User: I have a nanobody designed against a BrnT family toxin from Deinococci.

Target: MAFDWDDANSEHVARHGVEPEEAEAAATDPDRVAAPAYRAKNGERRQAVTGKTEAGRILTVVLTRRGGLFRVVTAREANVSERRAYRR

Starting binder: QVQLQESGGGLVQPGGSLRLSCAASGFTISDYLMYWVRQAPEKGLEWVSTILRISGKGYYKDSVKGRFTVSRDNAKNTLYLQMNSLKPEDAAQYYCAKNNYGSGTEEELYASRGQGTQVTVSS

The two are predicted to dock like this:
């Protein structure tokens, strides 16, 4: 899975306490739990996935596709229900 | 006990430079993502910079890009903010903050911070 990073989305996840490498790890976790895809206000298809980093953080990462790459729209600590879904 | 002590603030003229320091004790700064935040009078906390744990790469608020540089010295357990080309709008109390892994809100991200150091830019 190839990712589209620029200063805008790298800055956004870092401000939320998430490193780009952590967002990628959670998004590619073989045990990740995906929510149904949806369309954002601007028509962009997005999907939230909840997965684990190498250090054991459970993150929710919102993805879209741009130019054949995956783009992280946002990433944050998973909430209680997302963590429960991951731990099943 | 986790403690953060900011220093290096002061009065400078517009266009001047300051280097802020943030001495950490009770934890190892390279184990955490670290922030610089600031607060002007009667305003909320404003994110200024983040330094990543793994790469040490810095990210910055748009208005300070190219002027401010975040860095750390792991041997001294100290975080720095080099501030160049200072403007009156940069005047604020500056804090360093330790990322609180597992926090649910943005307010909680900055909760582990010191007492701050004042930066004043006179015209």
């Amino acid at each position: 899975m190839a990712f589209d990073w620029d200063d805008a989305n790298s800055e956004h996840v870092a401000r939320h306490g998430v490193e780009p490498e952590e967002a990628e790890a959670a998004a590619t976790d073989p045990d990740r739990v995906a929510a149904p895809a949806y369309r954002a206000k601007n028509g962009e298809r997005r999907q939230a996935v909840t997965g684990k980093t190498e250090a054991g953080r459970i993150l929710t990462v919102v993805l879209t596709r741009r130019g054949g790459l995956f783009r992280v729209v946002t990433a944050r600590e998973a909430n209680v229900s997302e963590r429960r879904a991951y731990r099943r | 006990q986790v403690q953060l002590q900011e220093s290096g603030g002061g009065l400078v003229q517009p266009g001047g430079s300051l280097r802020l320091s943030c001495a950490a004790s009770g934890f190892t700064i390279s184990d955490y993502l670290m922030y610089w935040v600031r607060q002007a009078p009667e305003k909320g906390l404003e994110w200024v910079s983040t330094i990543l744990r793994i790469s040490g790469k810095g990210y910055y608020k748009d208005s300070v890009k190219g002027r401010f540089t975040v860095s750390r010295d792991n041997a001294k357990n100290t975080l720095y903010l080099q501030m160049n080309s200072l403007k009156p709008e940069d005047a604020a109390q500056y804090y360093c903050a330790k990322n609180n892994y597992g926090s649910g809100t943005e307010e909680e991200l900055y909760a582990s911070r010191g007492q701050g150091t004042q930066v004043t830019v006179s015209s």

How does it sit?

Model: All structures and outcomes here are model predictions, untested by experiment. Numbering is sequential along each chain.

The site centres on the target's G17–E19 loop and its flanking helices. The binder's L33, Y35 and N99 gather around G17. CDR2 touches the target's A14 and holds E19 and E22, the framework meets E11 and R15, and CDR3 reaches R15, H16, R57 and E77. This design is the current lead.

User: Would Y101N bind better or worse?

Model: Worse, by prediction. In CDR3, Y101 rests against the target's strand residue R57, while the mutant has no reliable placement. The ring may provide support that this design needs.

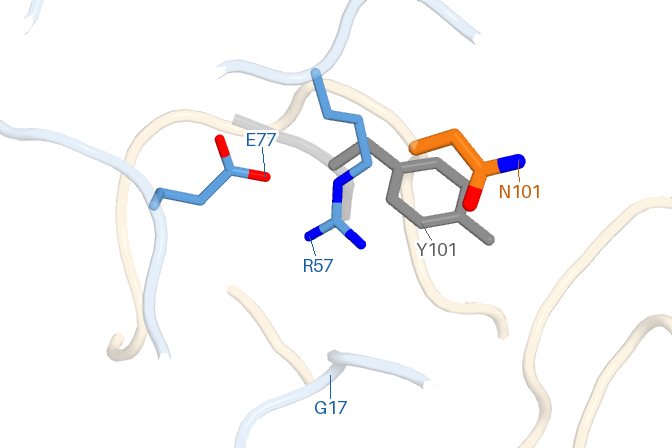
Y101N, with the old side chain gray, the new one orange, and target residues G17, R57 and E77 blue. Each close-up shows one of several predicted models, with close polar atoms joined by dashes; some don't hold up in repeat predictions, and the text doesn't count them.

User: How would L52M fare?

Model: Likely on par with the current lead. L52 in CDR2 touches the target's E19. Methionine also reaches A14 and P20, and the binder's L33 picks up E19. The extra contacts bring no clear advantage, so leucine stays.

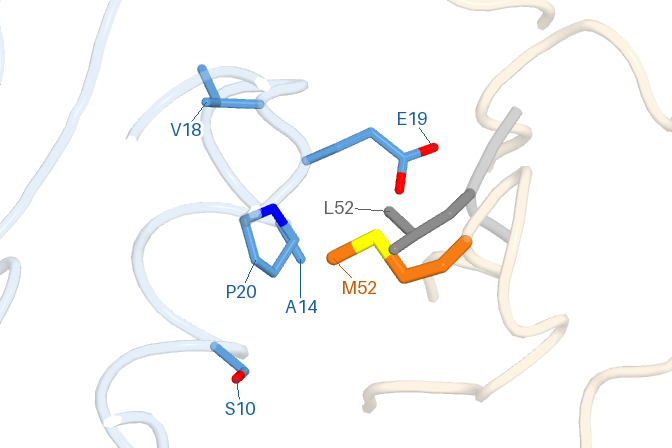
L52M beside target residues A14, E19 and P20.

User: Say we put in L52Y. Gain, loss or neither?

Model: A predicted loss. Leucine's contact with the target's E19 gives way to an uncertain binding arrangement. A rigid ring may not fit where flexible methionine does.

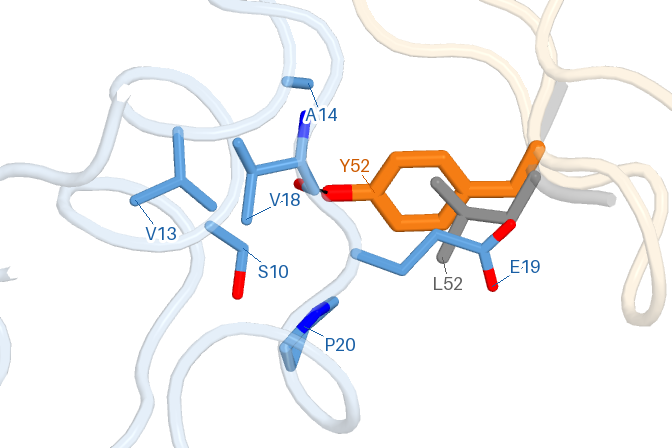
L52Y with target residues V13, A14 and E19.

User: Is Y35W better or worse than the current lead?

Model: Better; predicted binding improves. Y35 in CDR1 hydrogen-bonds to the backbone of the target's G17. Tryptophan lies against G17 and bonds to the R15 backbone instead. Glycine leaves the backbone exposed, which plausibly suits a broad ring with its own hydrogen-bond donor. Y35W is carried forward.

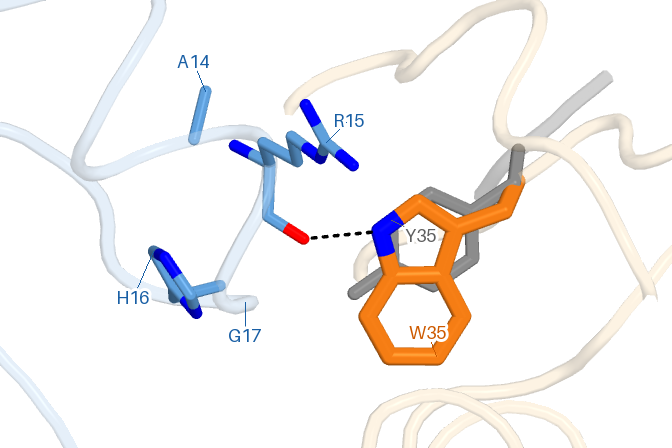
Y35W beside target residues R15, H16 and G17.

User: Were the binder to carry R53N, how would it do?

Model: Likely far worse. R53 in CDR2 bonds through its backbone to the target's E19 and forms a salt bridge with E22. The mutant cannot be placed with confidence, perhaps because short, neutral asparagine serves this acidic patch poorly.

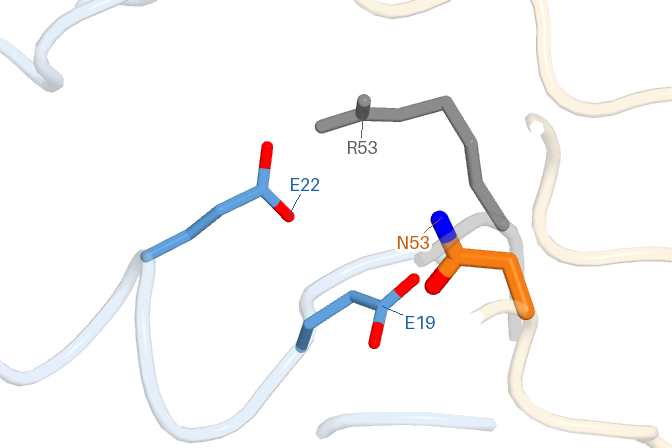
R53N with target residues E19 and E22.

User: Gain or loss for L33F?

Model: A large predicted loss. L33 in CDR1 sits against the target's G17, and phenylalanine yields no dependable complex. The space beside the loop may be too tight for a ring.

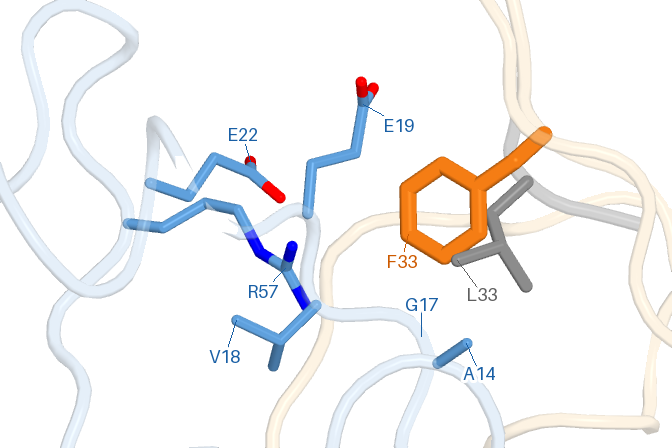
L33F with target residues A14, G17 and E19.

User: Does A111G help or hurt?

Model: Neither; predicted binding is about the same. This CDR3 position makes no lasting target contact as alanine or glycine, so alanine stays.

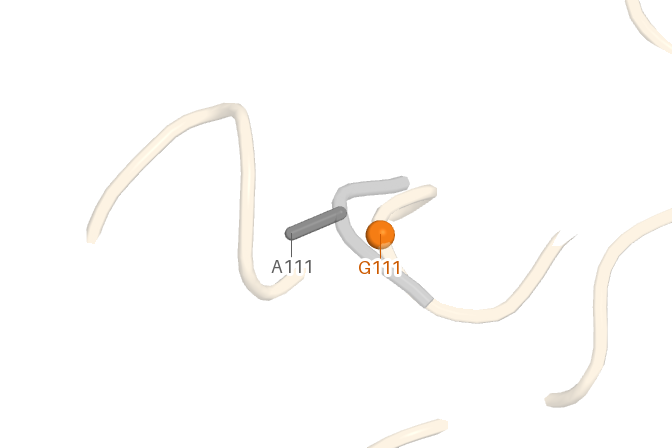
A111G, with no target residue near enough to draw.

User: How would L33Y compare?

Model: Likely far worse than the current lead. Leucine's fit against the target's G17 is replaced by no trustworthy arrangement. Adding a hydroxyl apparently does not make a ring acceptable here.

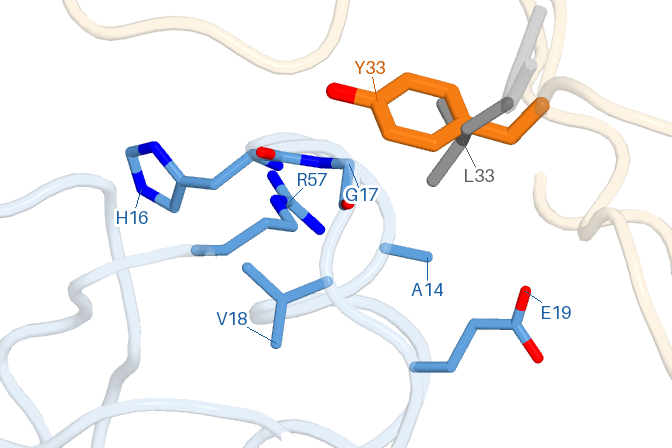
L33Y with target residues H16, G17 and E19.

User: Suppose we make R53H. Gain or loss?

Model: No real difference is predicted. Histidine gives up the salt bridge to the target's E22, but keeps the backbone bond to E19 and adds hydrogen bonding and packing there. That may compensate in a way asparagine cannot. The current lead keeps arginine.

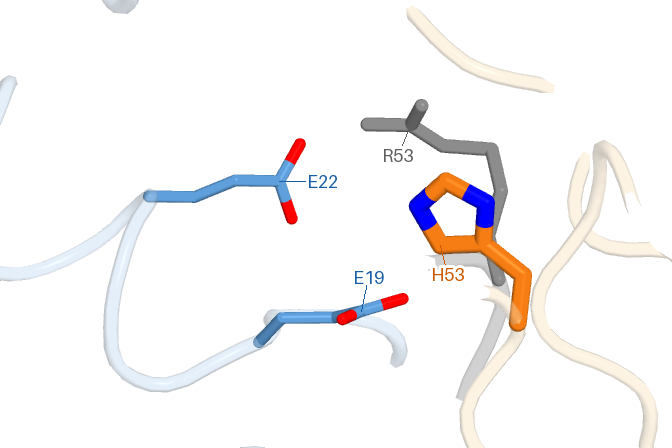
R53H beside target residues E19 and E22.

User: I'm considering ordering L109R. Better or worse?

Model: Better, according to the prediction. L109 in CDR3 only grazes the target's H16, whereas arginine lies against it and hydrogen-bonds to it. A longer side chain with a polar tip seems suited to this helix end. L109R joins Y35W in the current lead.

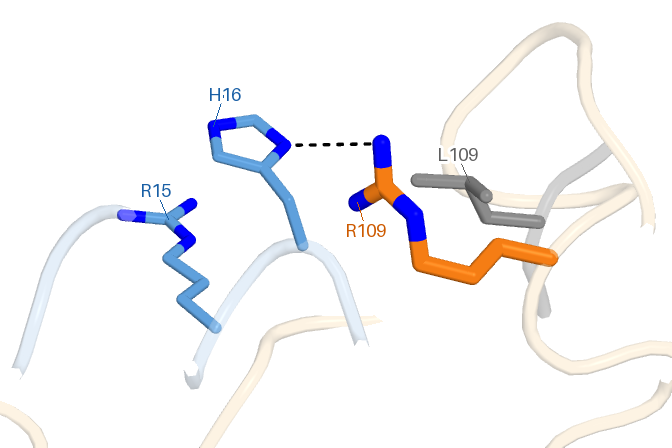
L109R beside target residues R15 and H16.

User: How would the binder fare with N99H?

Model: Likely far worse. N99 in CDR3 hydrogen-bonds to the backbone of the target's G17. Histidine keeps that bond, presses against G17 and adds a bond to the target's R57. These contacts do not explain the drop.

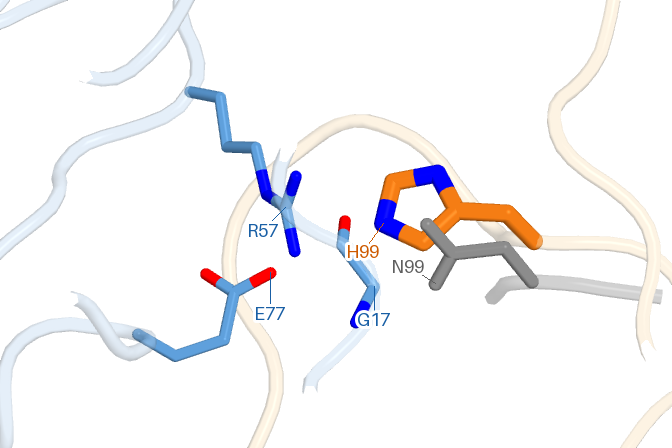
N99H with target residues G17, R57 and E77.

User: Say we introduce I54R. Any gain or loss?

Model: Essentially none is predicted. I54 in CDR2 brushes the target's E19, and arginine only skims E19 and E21. The charges are complementary, but no salt bridge forms, and isoleucine stays.

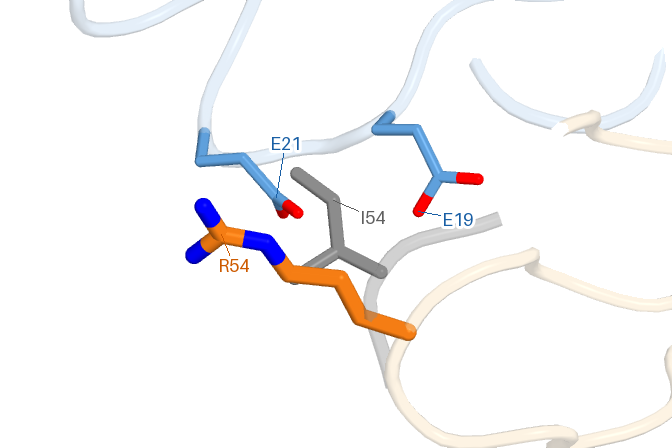
I54R with target residues E19 and E21.

User: Does S103A bind better or worse?

Model: Neither, as modelled. S103 in CDR3 has no persistent target contact, and alanine makes only a glancing one with the target's E77. Serine is retained.

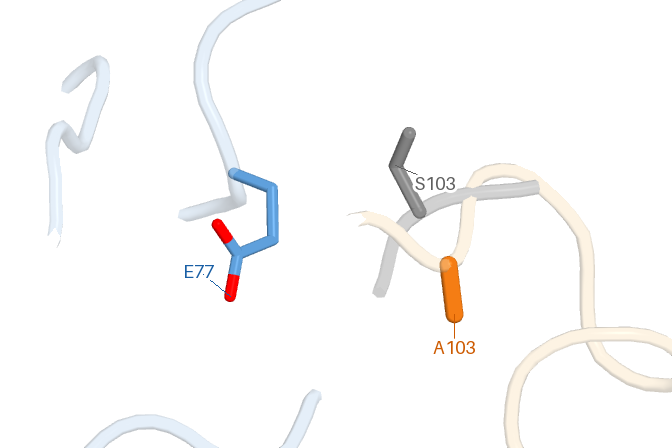
S103A beside target residue E77.

User: What if the current lead carried Y101N?

Model: Likely on par. Asparagine rests against the target's R57, as tyrosine does. The same change hurts the starting design, so Y35W+L109R may make the interface less dependent on this ring. Tyrosine stays.

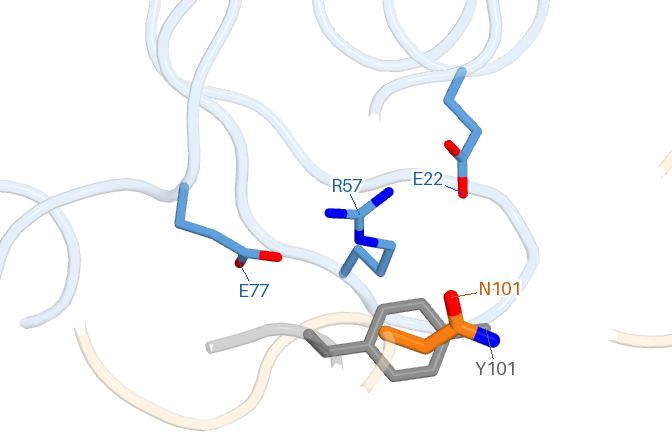
Y101N with target residues E22, R57 and E77.

User: Is L33N a gain or a loss?

Model: A large predicted loss. Leucine covers the target's G17, while this mutant finds no convincing position. Bulk alone cannot account for that, so position 33 probably needs both leucine's shape and its nonpolar character.

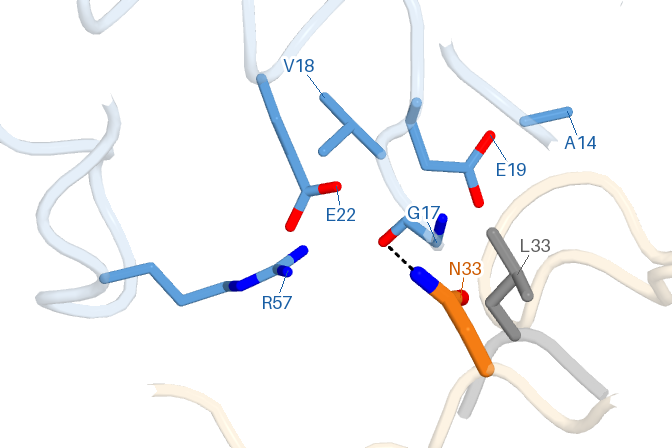
L33N with target residues A14, G17 and E19.

User: Is L52Y better or worse on the current lead?

Model: Far worse; predicted binding drops sharply. Leucine here touches the target's A14 and E19, and tyrosine again leaves the complex uncertain. Unlike Y101N, this change is unfavorable in both backgrounds, consistent with limited room.

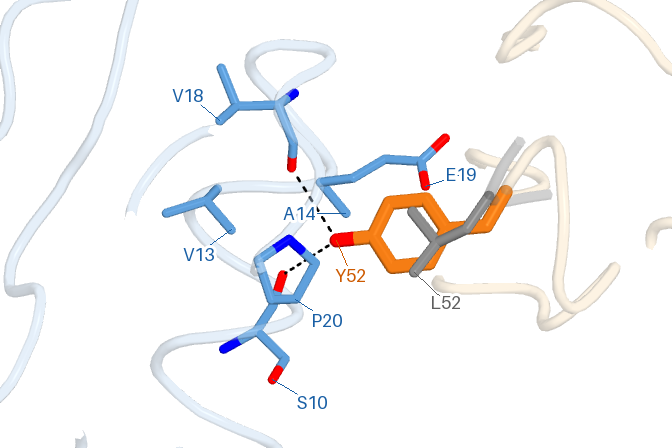
L52Y with target residues A14, E19 and P20.

User: Were we to add T50I, how would it fare?

Model: Likely better. T50 in CDR2 touches the target's A14, and isoleucine extends to R15. It probably suits the nonpolar surface of alanine and the arginine stem.

The neighbours shift too. The binder's W35 now leans on the target's R15, losing its bond to that backbone and its G17 contact, and the binder's Y59 leaves A14. Meanwhile, the binder's R53 gains a salt bridge with E22, and I54 a backbone bond to E19. The benefit may partly reflect this resettling. T50I is carried forward.

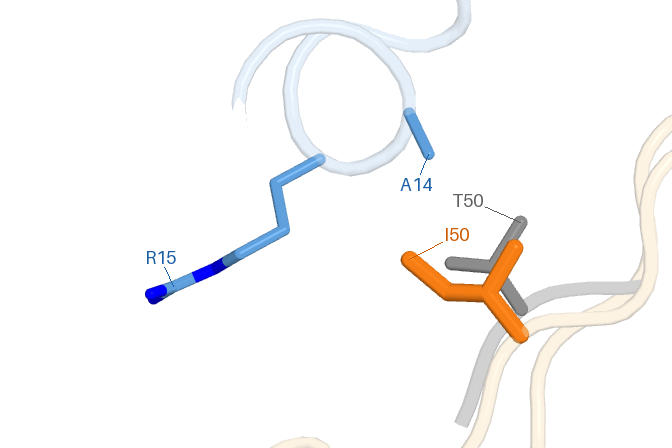
T50I beside target residues A14 and R15.

User: Which design is best overall?

Model: Y35W+T50I+L109R, which is predicted to bind far better than the start, with moderate confidence in its modelled interface.

Its sequence: QVQLQESGGGLVQPGGSLRLSCAASGFTISDYLMWWVRQAPEKGLEWVSIILRISGKGYYKDSVKGRFTVSRDNAKNTLYLQMNSLKPEDAAQYYCAKNNYGSGTEEERYASRGQGTQVTVSS

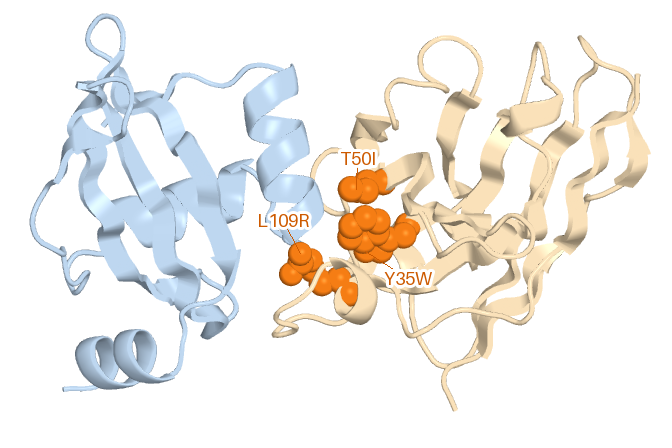
The whole final complex, with the target pale blue, the binder pale orange, and the side chains of Y35W+T50I+L109R as orange spheres.

User: What does this target want from a binder?

Model: Along the target's A14–G17 stretch, the predictions favor close nonpolar packing from the binder's L33, W35 and I50, with long, polar R109 hydrogen-bonding at the helix end. At the target's acidic E19 and E22, they favor backbone bonds from CDR2 and arginine at binder position 53, with histidine comparable. Position 52 accepts leucine or methionine.

Around that core, the binder's W47 and Y59 lie along the target helix, while its K57, K65 and E106 pair with the target's D7, E11 and R15, respectively. No mutant tests their importance.

The predictions argue against phenylalanine, tyrosine or asparagine at binder position 33, tyrosine at 52, asparagine at 53 and histidine at 99. The changes tried at 54, 103 and 111 matter little, and the need for tyrosine at 101 depends on the rest of the design. Overall, they favor side chains that match the local shape and polarity, since extra contacts alone do not reliably help.